The target is a heme-binding protein from a Gammaproteobacteria bacterium: MELARDIATEAVLACRQDGYQVSAVVVDRHGLTRVALRDDGAARFTLEIAERKANMTVMAWTDSGQFRQSRADIRPELNHIDGLIVMDGGVKILSGGYNLGAVGVSGAPGGEKDAACARKVLENLNERIEFAID

The starting design is a 94-residue minibinder: GVKQAEAMLFEFIDLYQEGNVEGLKALRDEFVAAAAGSLSQKKLDDFRKTMNELIDLFKKPKKDKAKLEEKRVKVMNIMFDFLAAQVKKELANS

The two are predicted to dock like this:
């Protein structure tokens, strides 16, 4: 819980530094939510969208922006699945190549900016993440 | 259905991460049976062939990570084709 809480919190704070108020959701490798945080001014639906980005990431085992690009042909169908959304902003959490889950971010003016917040946090917390499976 | 296709994707990722040869064999057969009638026979043949290659790579004493990743992506692409077909079928059946 503590590592997932810190990932979500730091993702929100990273986006704040860029002037954005966002929601961040961390899910385990099976898409079960561990932590969900919404910044004070983040729009109502950003929490759900962040969760759906994280779920897309774990199901594809691919960052959601990369998946959106590589499988644009099935995006219309997959966007009908409850709990998924084919949008940038979901980033894998890996420890030594093992799938720990994903973080999804929503609320910045573009999914690539959402993803950048998440990637910065995962880089800064890399040592703690690498010890999560030890 | 859609739930089945989703479950198979999560199961595949777990089995792949574990290098679980017996589990991968079982999933190979389960997927082909489930996707019969939803995917072309060519895609089912490609799936079975790629899974067999993946399984053989896991049996080798030295794991070729690049080839493993290549086969994983191909397998998952076909599994997503099945998922999309199931969604399309559900939308048509209201």
């Amino acid at each position: 819980m503590e590592l997932a809480r810190d990932i979500a919190t730091e993702a929100v704070l990273a986006c704040r530094q860029d002037g954005y108020q966002v929601s961040a959701v961390v899910v385990d490798r099976h898409g079960l939510t561990r932590v969900a945080l919404r910044d004070d001014g983040a729009a109502r639906f950003t929490l759900e969208i962040a969760e759906r980005k994280a779920n897309m990431t774990v199901m594809a085992w691919t960052d959601s922006g990369q998946f959106r690009q590589s499988r644009a042909d099935i995006r219309p169908e997959l966007n009908h699945i409850d709990g998924l959304i084919v949008m940038d902003g979901g980033v894998k959490i890996l420890s030594g190549g093992y799938n720990l889950g994903a973080v999804g971010v929503s609320g910045a003016p573009g999914g690539e900016k959402d993803a950048a917040c998440a990637r910065k946090v995962l880089e800064n917390l890399n040592e703690r993440i690498e010890f999560a499976i030890d | 259905g859609v739930k089945q296709a989703e479950a198979m994707l999560f199961e595949f990722i777990d089995l792949y991460q574990e290098g679980n040869v017996e589990g991968l064999k079982a999933l190979r057969d389960e997927f082909v049976a489930a996707a019969a009638g939803s995917l072309s026979q060519k895609k089912l043949d490609d799936f079975r062939k790629t899974m067999n290659e993946l399984i053989d790579l896991f049996k080798k004493p030295k794991k070729d990570k690049a080839k493993l990743e290549e086969k994983r992506v191909k397998v998952m692409n076909i599994m997503f084709d099945f998922l999309a077909a199931q969604v399309k079928k559900e939308l048509a059946n209201s």

The site centres on a largely hydrophobic helical surface of the target, formed by M56, V58, M59, A60, F67 and L78, with loop residues W61, I74 and I81. Target R29, H30, R71 and E77 offer polar partners. The binder lays its first and fourth helices across this site. All structures and binding changes here come from computation, not measurement. Each step modifies the baseline, the best design so far.

With D14E and R72Y, the binder is a weaker predicted hit than the starting baseline. Binder D14 forms a salt bridge with target R29 and a hydrogen bond to target H30; glutamate, one methylene longer, holds neither. The new tyrosine stays against target W61 and bonds to the M59 backbone, apparently without making up the loss.

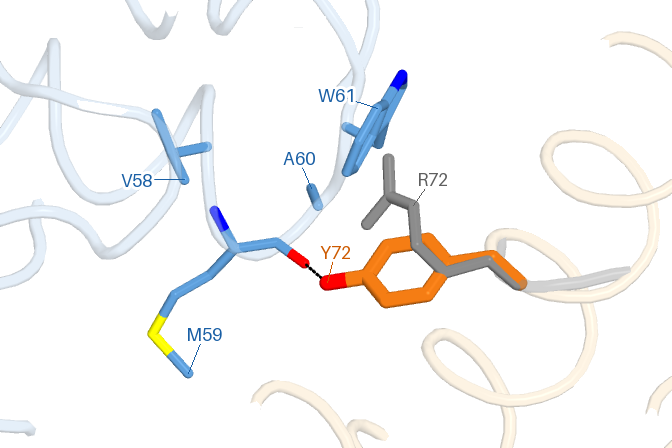
R72Y beside target M59 and W61, with the old binder overlaid on the new pose, the old side chain gray, the new orange and target residues blue. The close-ups each come from a single predicted structure, whose polar contacts are dashed; the discussion ignores those that don't recur across predictions.

Carrying Q17I and F80M, the design is expected to bind much like the baseline, which stays. Isoleucine gives up a hydrogen bond to the target N99 backbone and leans on target R29. Methionine keeps target M59, A60 and F67 but misses M56, I74 and L78, suggesting that partial hydrophobic coverage can suffice.

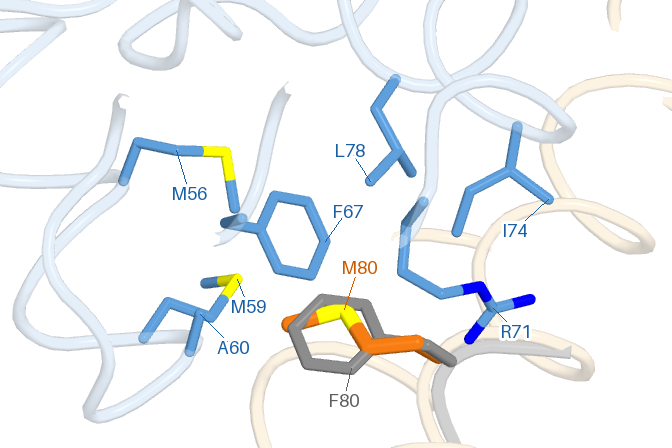
F80M among target M56, M59, F67 and L78.

Once Q17R and F80Q are made, the modelled grip is far looser. The arginine finds a salt bridge with target D134 but brings positive charge near target R29. The glutamine bonds to target R71 and retains only F67 of the hydrophobic cluster. Repulsion and lost packing may both contribute.

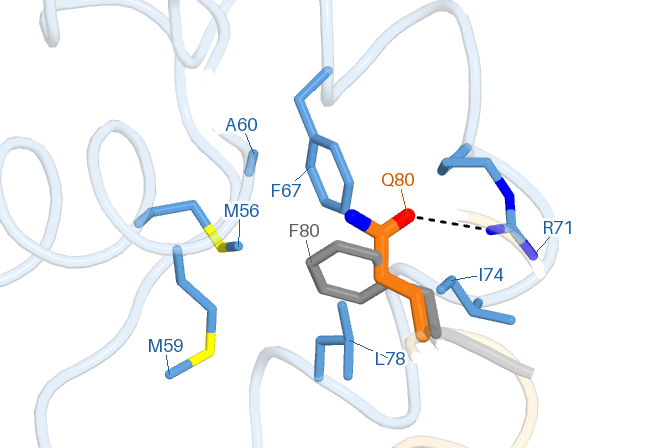
F80Q with target M59, F67 and R71.

D14N with F80H, set against the baseline, is a predicted tie and is not adopted. Asparagine hydrogen-bonds to target R29 and H30, so length may matter more than charge at binder position 14. The binder's new histidine keeps a ring against target A60 and F67 and bonds to the M59 backbone.

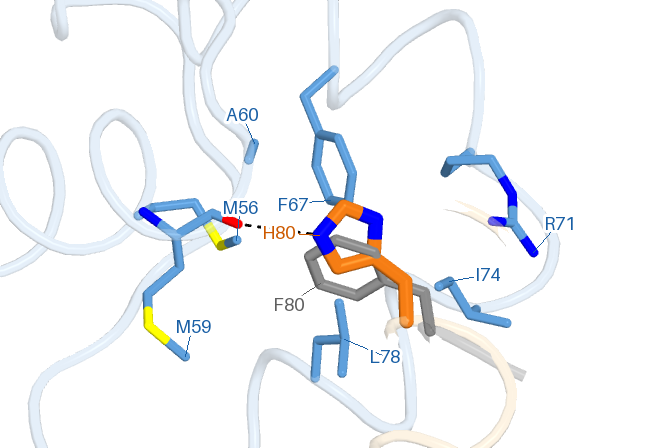
F80H beside target M59, A60 and F67.

I13Q with M76Q counts as neutral for computed binding, and the baseline stands. Binder Q13 still touches target W61 and bonds to the V58 and M59 backbone, while binder Q76 exchanges packing against target A60 for a backbone hydrogen bond. Such bonds may only repay the cost of taking the amides out of water.

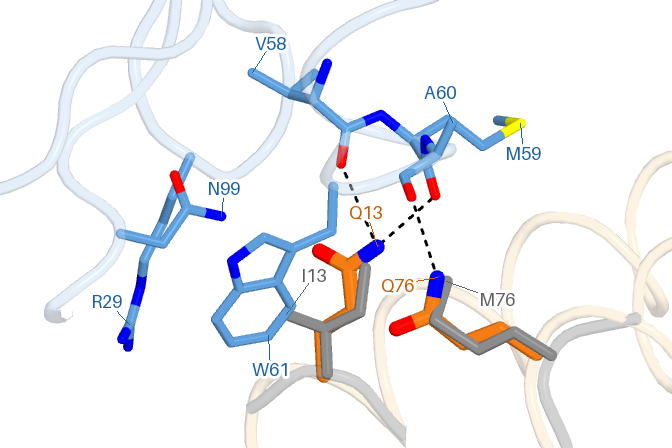
I13Q and M76Q around target V58, M59, A60 and W61.

Together, D81E and L91S push predicted binding sharply downward. Glutamate keeps the charge of binder D81 yet loses its salt bridge to target R71, and serine scarcely reaches target H80, where the leucine rested. Either loss could be responsible, but conserving a charge evidently need not conserve an ion pair.

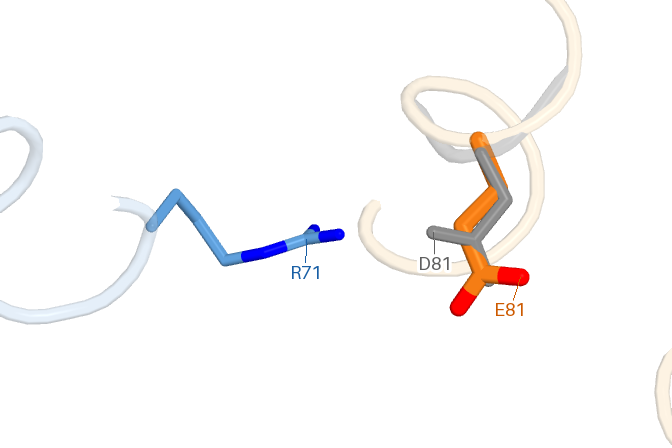
D81E near target R71.

The binder with I13V and Q17S is a weaker hit in the model. Valine still meets target W61, but serine abandons target W61, Y98 and the N99 backbone for R29. The shorter side chains probably fill this region less well, despite a new salt bridge from binder E18 to target R29.

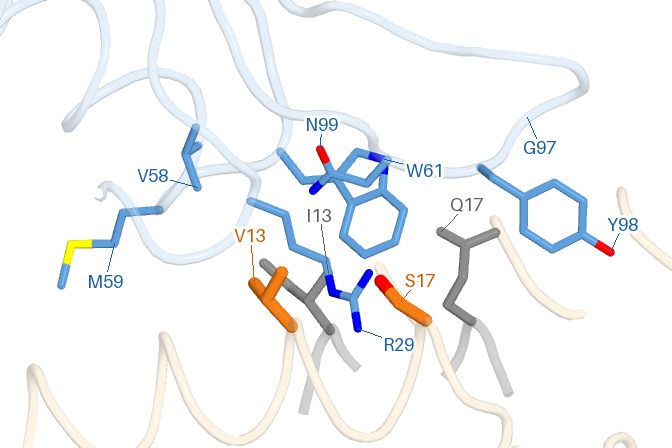
Q17S and I13V with target R29, W61, Y98 and N99.

Carrying D81S and L83F, the design is predicted to be a far weaker binder. Phenylalanine adds target M59 and L84 to the leucine's contacts, while serine reduces the salt bridge with target R71 to a hydrogen bond. Both replacements of binder D81 accompany large losses, which implicates that ion pair without isolating it.

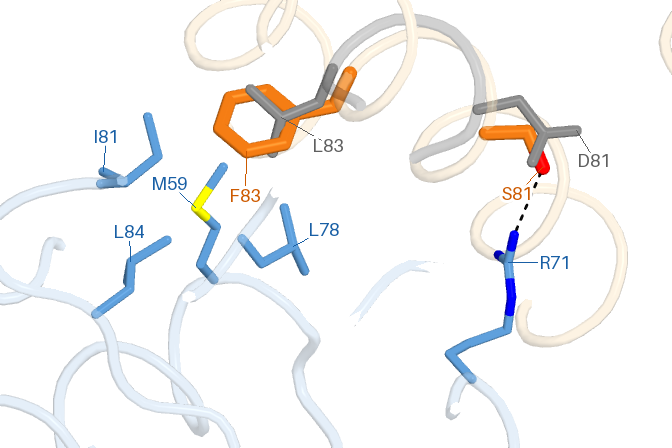
L83F and D81S with target M59, R71, L78, I81 and L84.

With M76Y and L91M in place, the binder is expected to hold the target far more loosely. Tyrosine adds contact with target W61 and a bond to the M59 backbone, and methionine keeps target H80. Binder F10 loses target V58, but the contacts do not readily explain so large a drop.

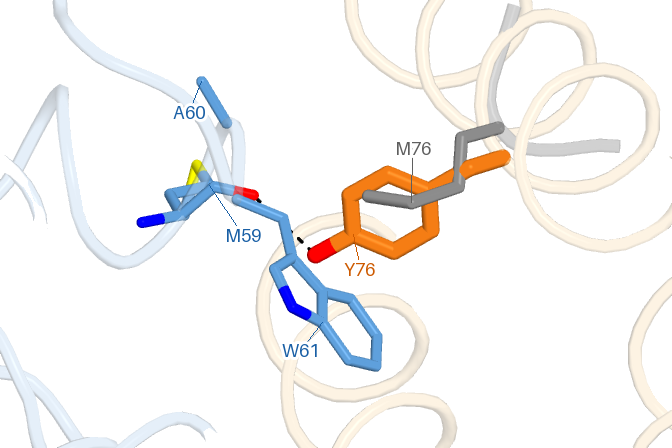
M76Y beside target M59, A60 and W61.

Comparing L9F and F10Y with the baseline, the predicted advantage goes to the variant, which becomes the new baseline. Both new rings lie against target M59, as their predecessors do, and the tyrosine keeps target H30 while releasing V58. Binder M76 shifts from target A60 to W61. A larger aromatic surface may enclose target M59 better, though neither substitution can be credited alone.

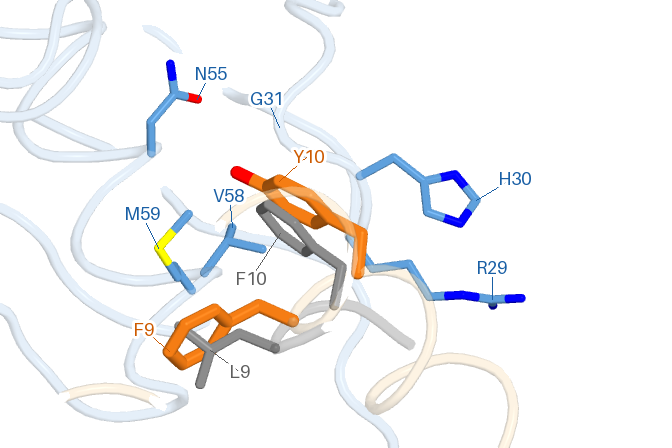
F10Y and L9F around target H30, V58 and M59.

R72K with F80N is a heavy loser for modelled binding. Lysine preserves the contact with target W61, whereas asparagine touches only target F67. As with glutamine at binder position 80, an amide seems a poor match for this hydrophobic cluster.

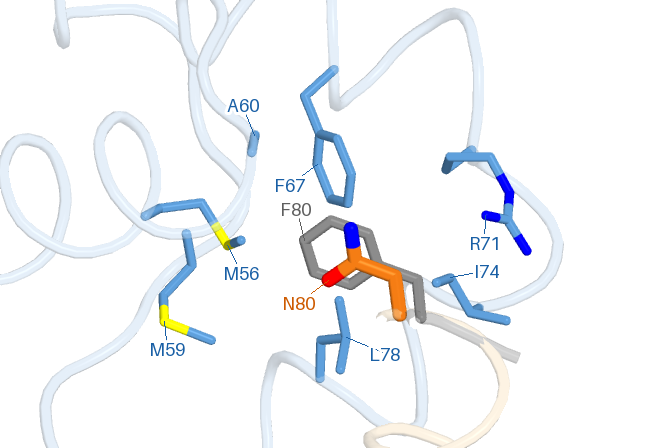
F80N among target M56, M59, F67 and L78.

A84F and V87R drive computed binding steeply down. Phenylalanine meets the same target residues as alanine, I74 and E77. Arginine reaches target H80 and bonds to its backbone, while binder L91 loses its hold there. The added bulk may crowd this end of the interface.

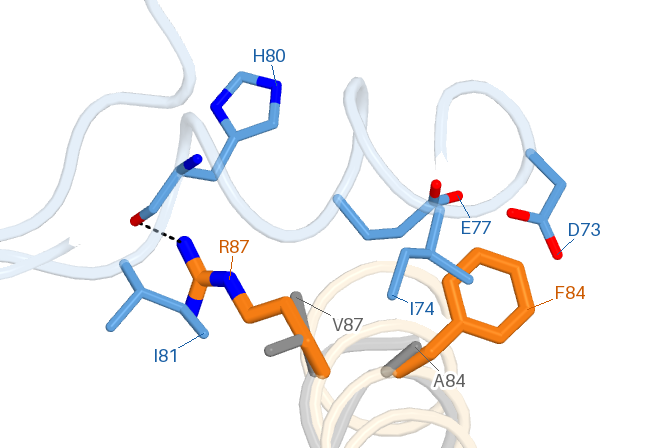
V87R and A84F along target I74, E77, H80 and I81.

With E6Q and Q17N, the binder is a stronger predicted hit, and both substitutions join the baseline. Glutamine stays on target M59. Asparagine leaves target W61 but keeps Y98 and the N99 backbone bond. Meanwhile binder F12 gains target W61, and binder I13 gains target R29 and N99, so the first helix may be seated more snugly.

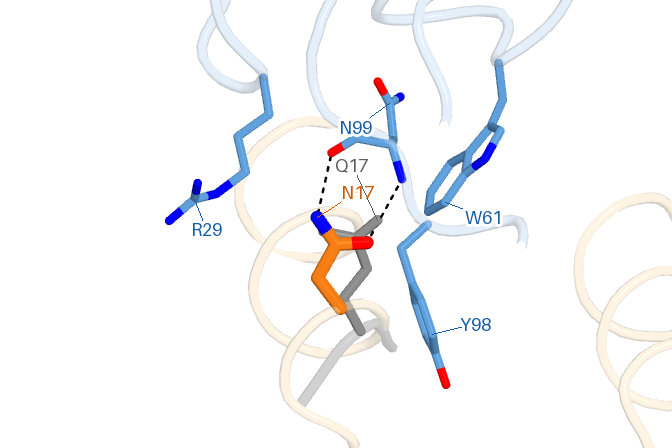
Q17N with target R29, W61, Y98 and N99.

Carrying K65E and M76Q, the design is predicted to bind about as well as the baseline, and neither substitution is kept. Binder position 65 only grazes target G96 with either charge. Glutamine retains target W61 and trades A60 contact for a bond to the M59 backbone, again with no evident gain.

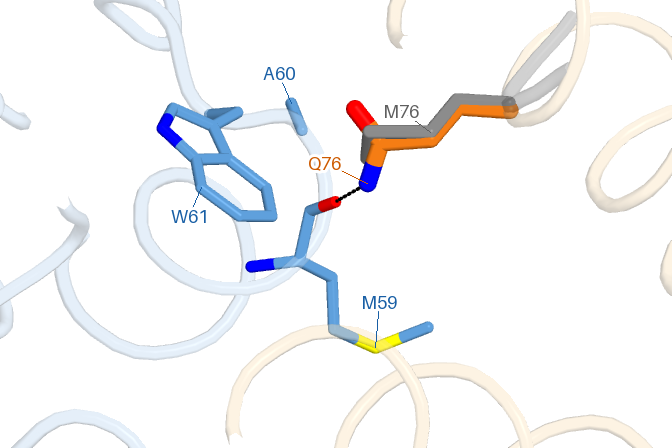
M76Q beside target M59, A60 and W61.

Once A5V and M76I are made, the computed grip tightens, and the pair is carried forward. Binder position 5 has no lasting target contact before or after, and isoleucine keeps target W61 while losing A60. The contacts do not explain the gain; better packing within the binder is one possibility.

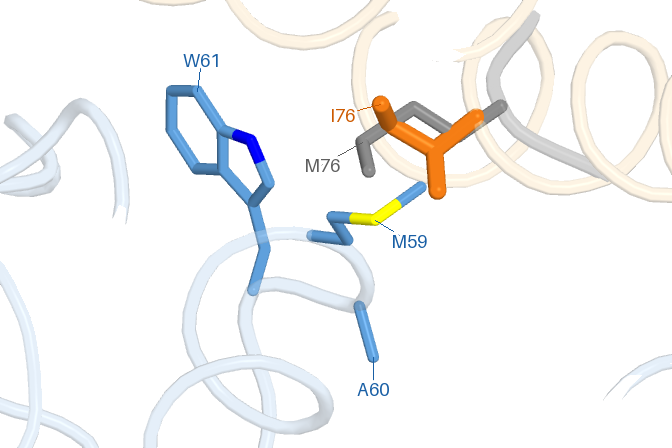
M76I beside target M59, A60 and W61.

For Y10N with R72F, the predicted advantage lies with the baseline by a wide margin. Phenylalanine maintains contact with target W61, but asparagine lets go of target H30 and M59. Binder Q6 also leaves target M59, and binder F12 leaves target W61, suggesting that the first helix is unsettled.

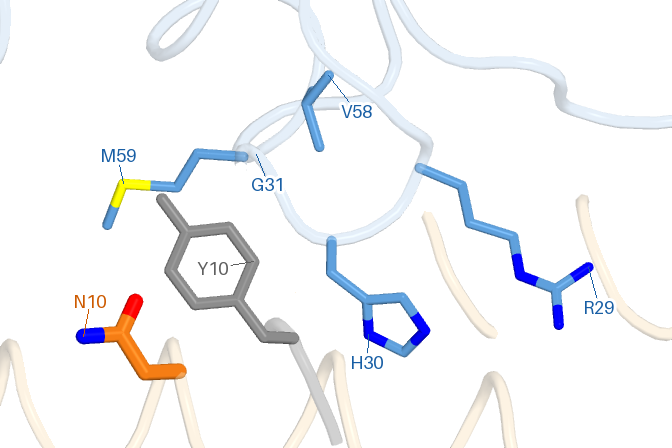
Y10N near target H30, V58 and M59.

The best design combines A5V, E6Q, L9F, F10Y, Q17N and M76I, and is predicted to bind far better than the start, with a confidently modelled interface: GVKQVQAMFYEFIDLYNEGNVEGLKALRDEFVAAAAGSLSQKKLDDFRKTMNELIDLFKKPKKDKAKLEEKRVKVINIMFDFLAAQVKKELANS

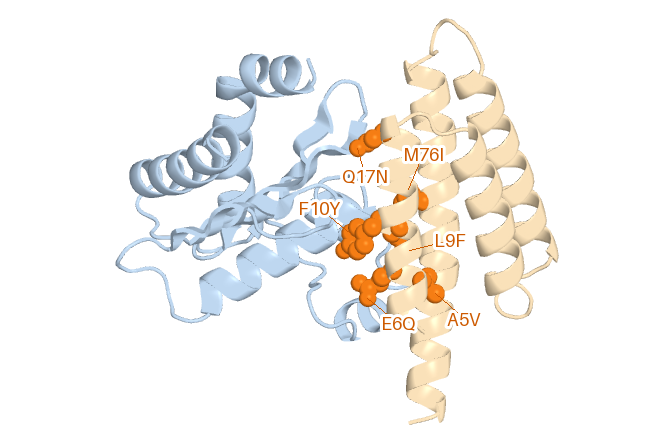
The final complex, with the target pale blue, the binder pale orange and side chains changed from the start as orange spheres.

Because the substitutions come in pairs, preferences at single positions remain inferences. On the binder's first helix, the predictions favor aromatic rings at 9 and 10 against target M59, a short aspartate or asparagine at 14 for target R29 and H30, and asparagine at 17 for the target N99 backbone, paired with glutamine at 6. Binder F12, I13, Y16, R72 and I76 surround target W61.

On the fourth helix, they favor phenylalanine at 80 in the target's hydrophobic cluster, with methionine or histidine tolerated, and aspartate at 81 for target R71. Compact nonpolar residues suit binder positions 84 and 87, with leucine at 91 reaching target H80. They disfavor amides at binder positions 10 and 80, glutamate in place of either interface aspartate, arginine beside target R29, and added bulk at binder positions 84 and 87. Extra hydrogen bonds to the target backbone around M59 bring no predicted gain in any pair tried.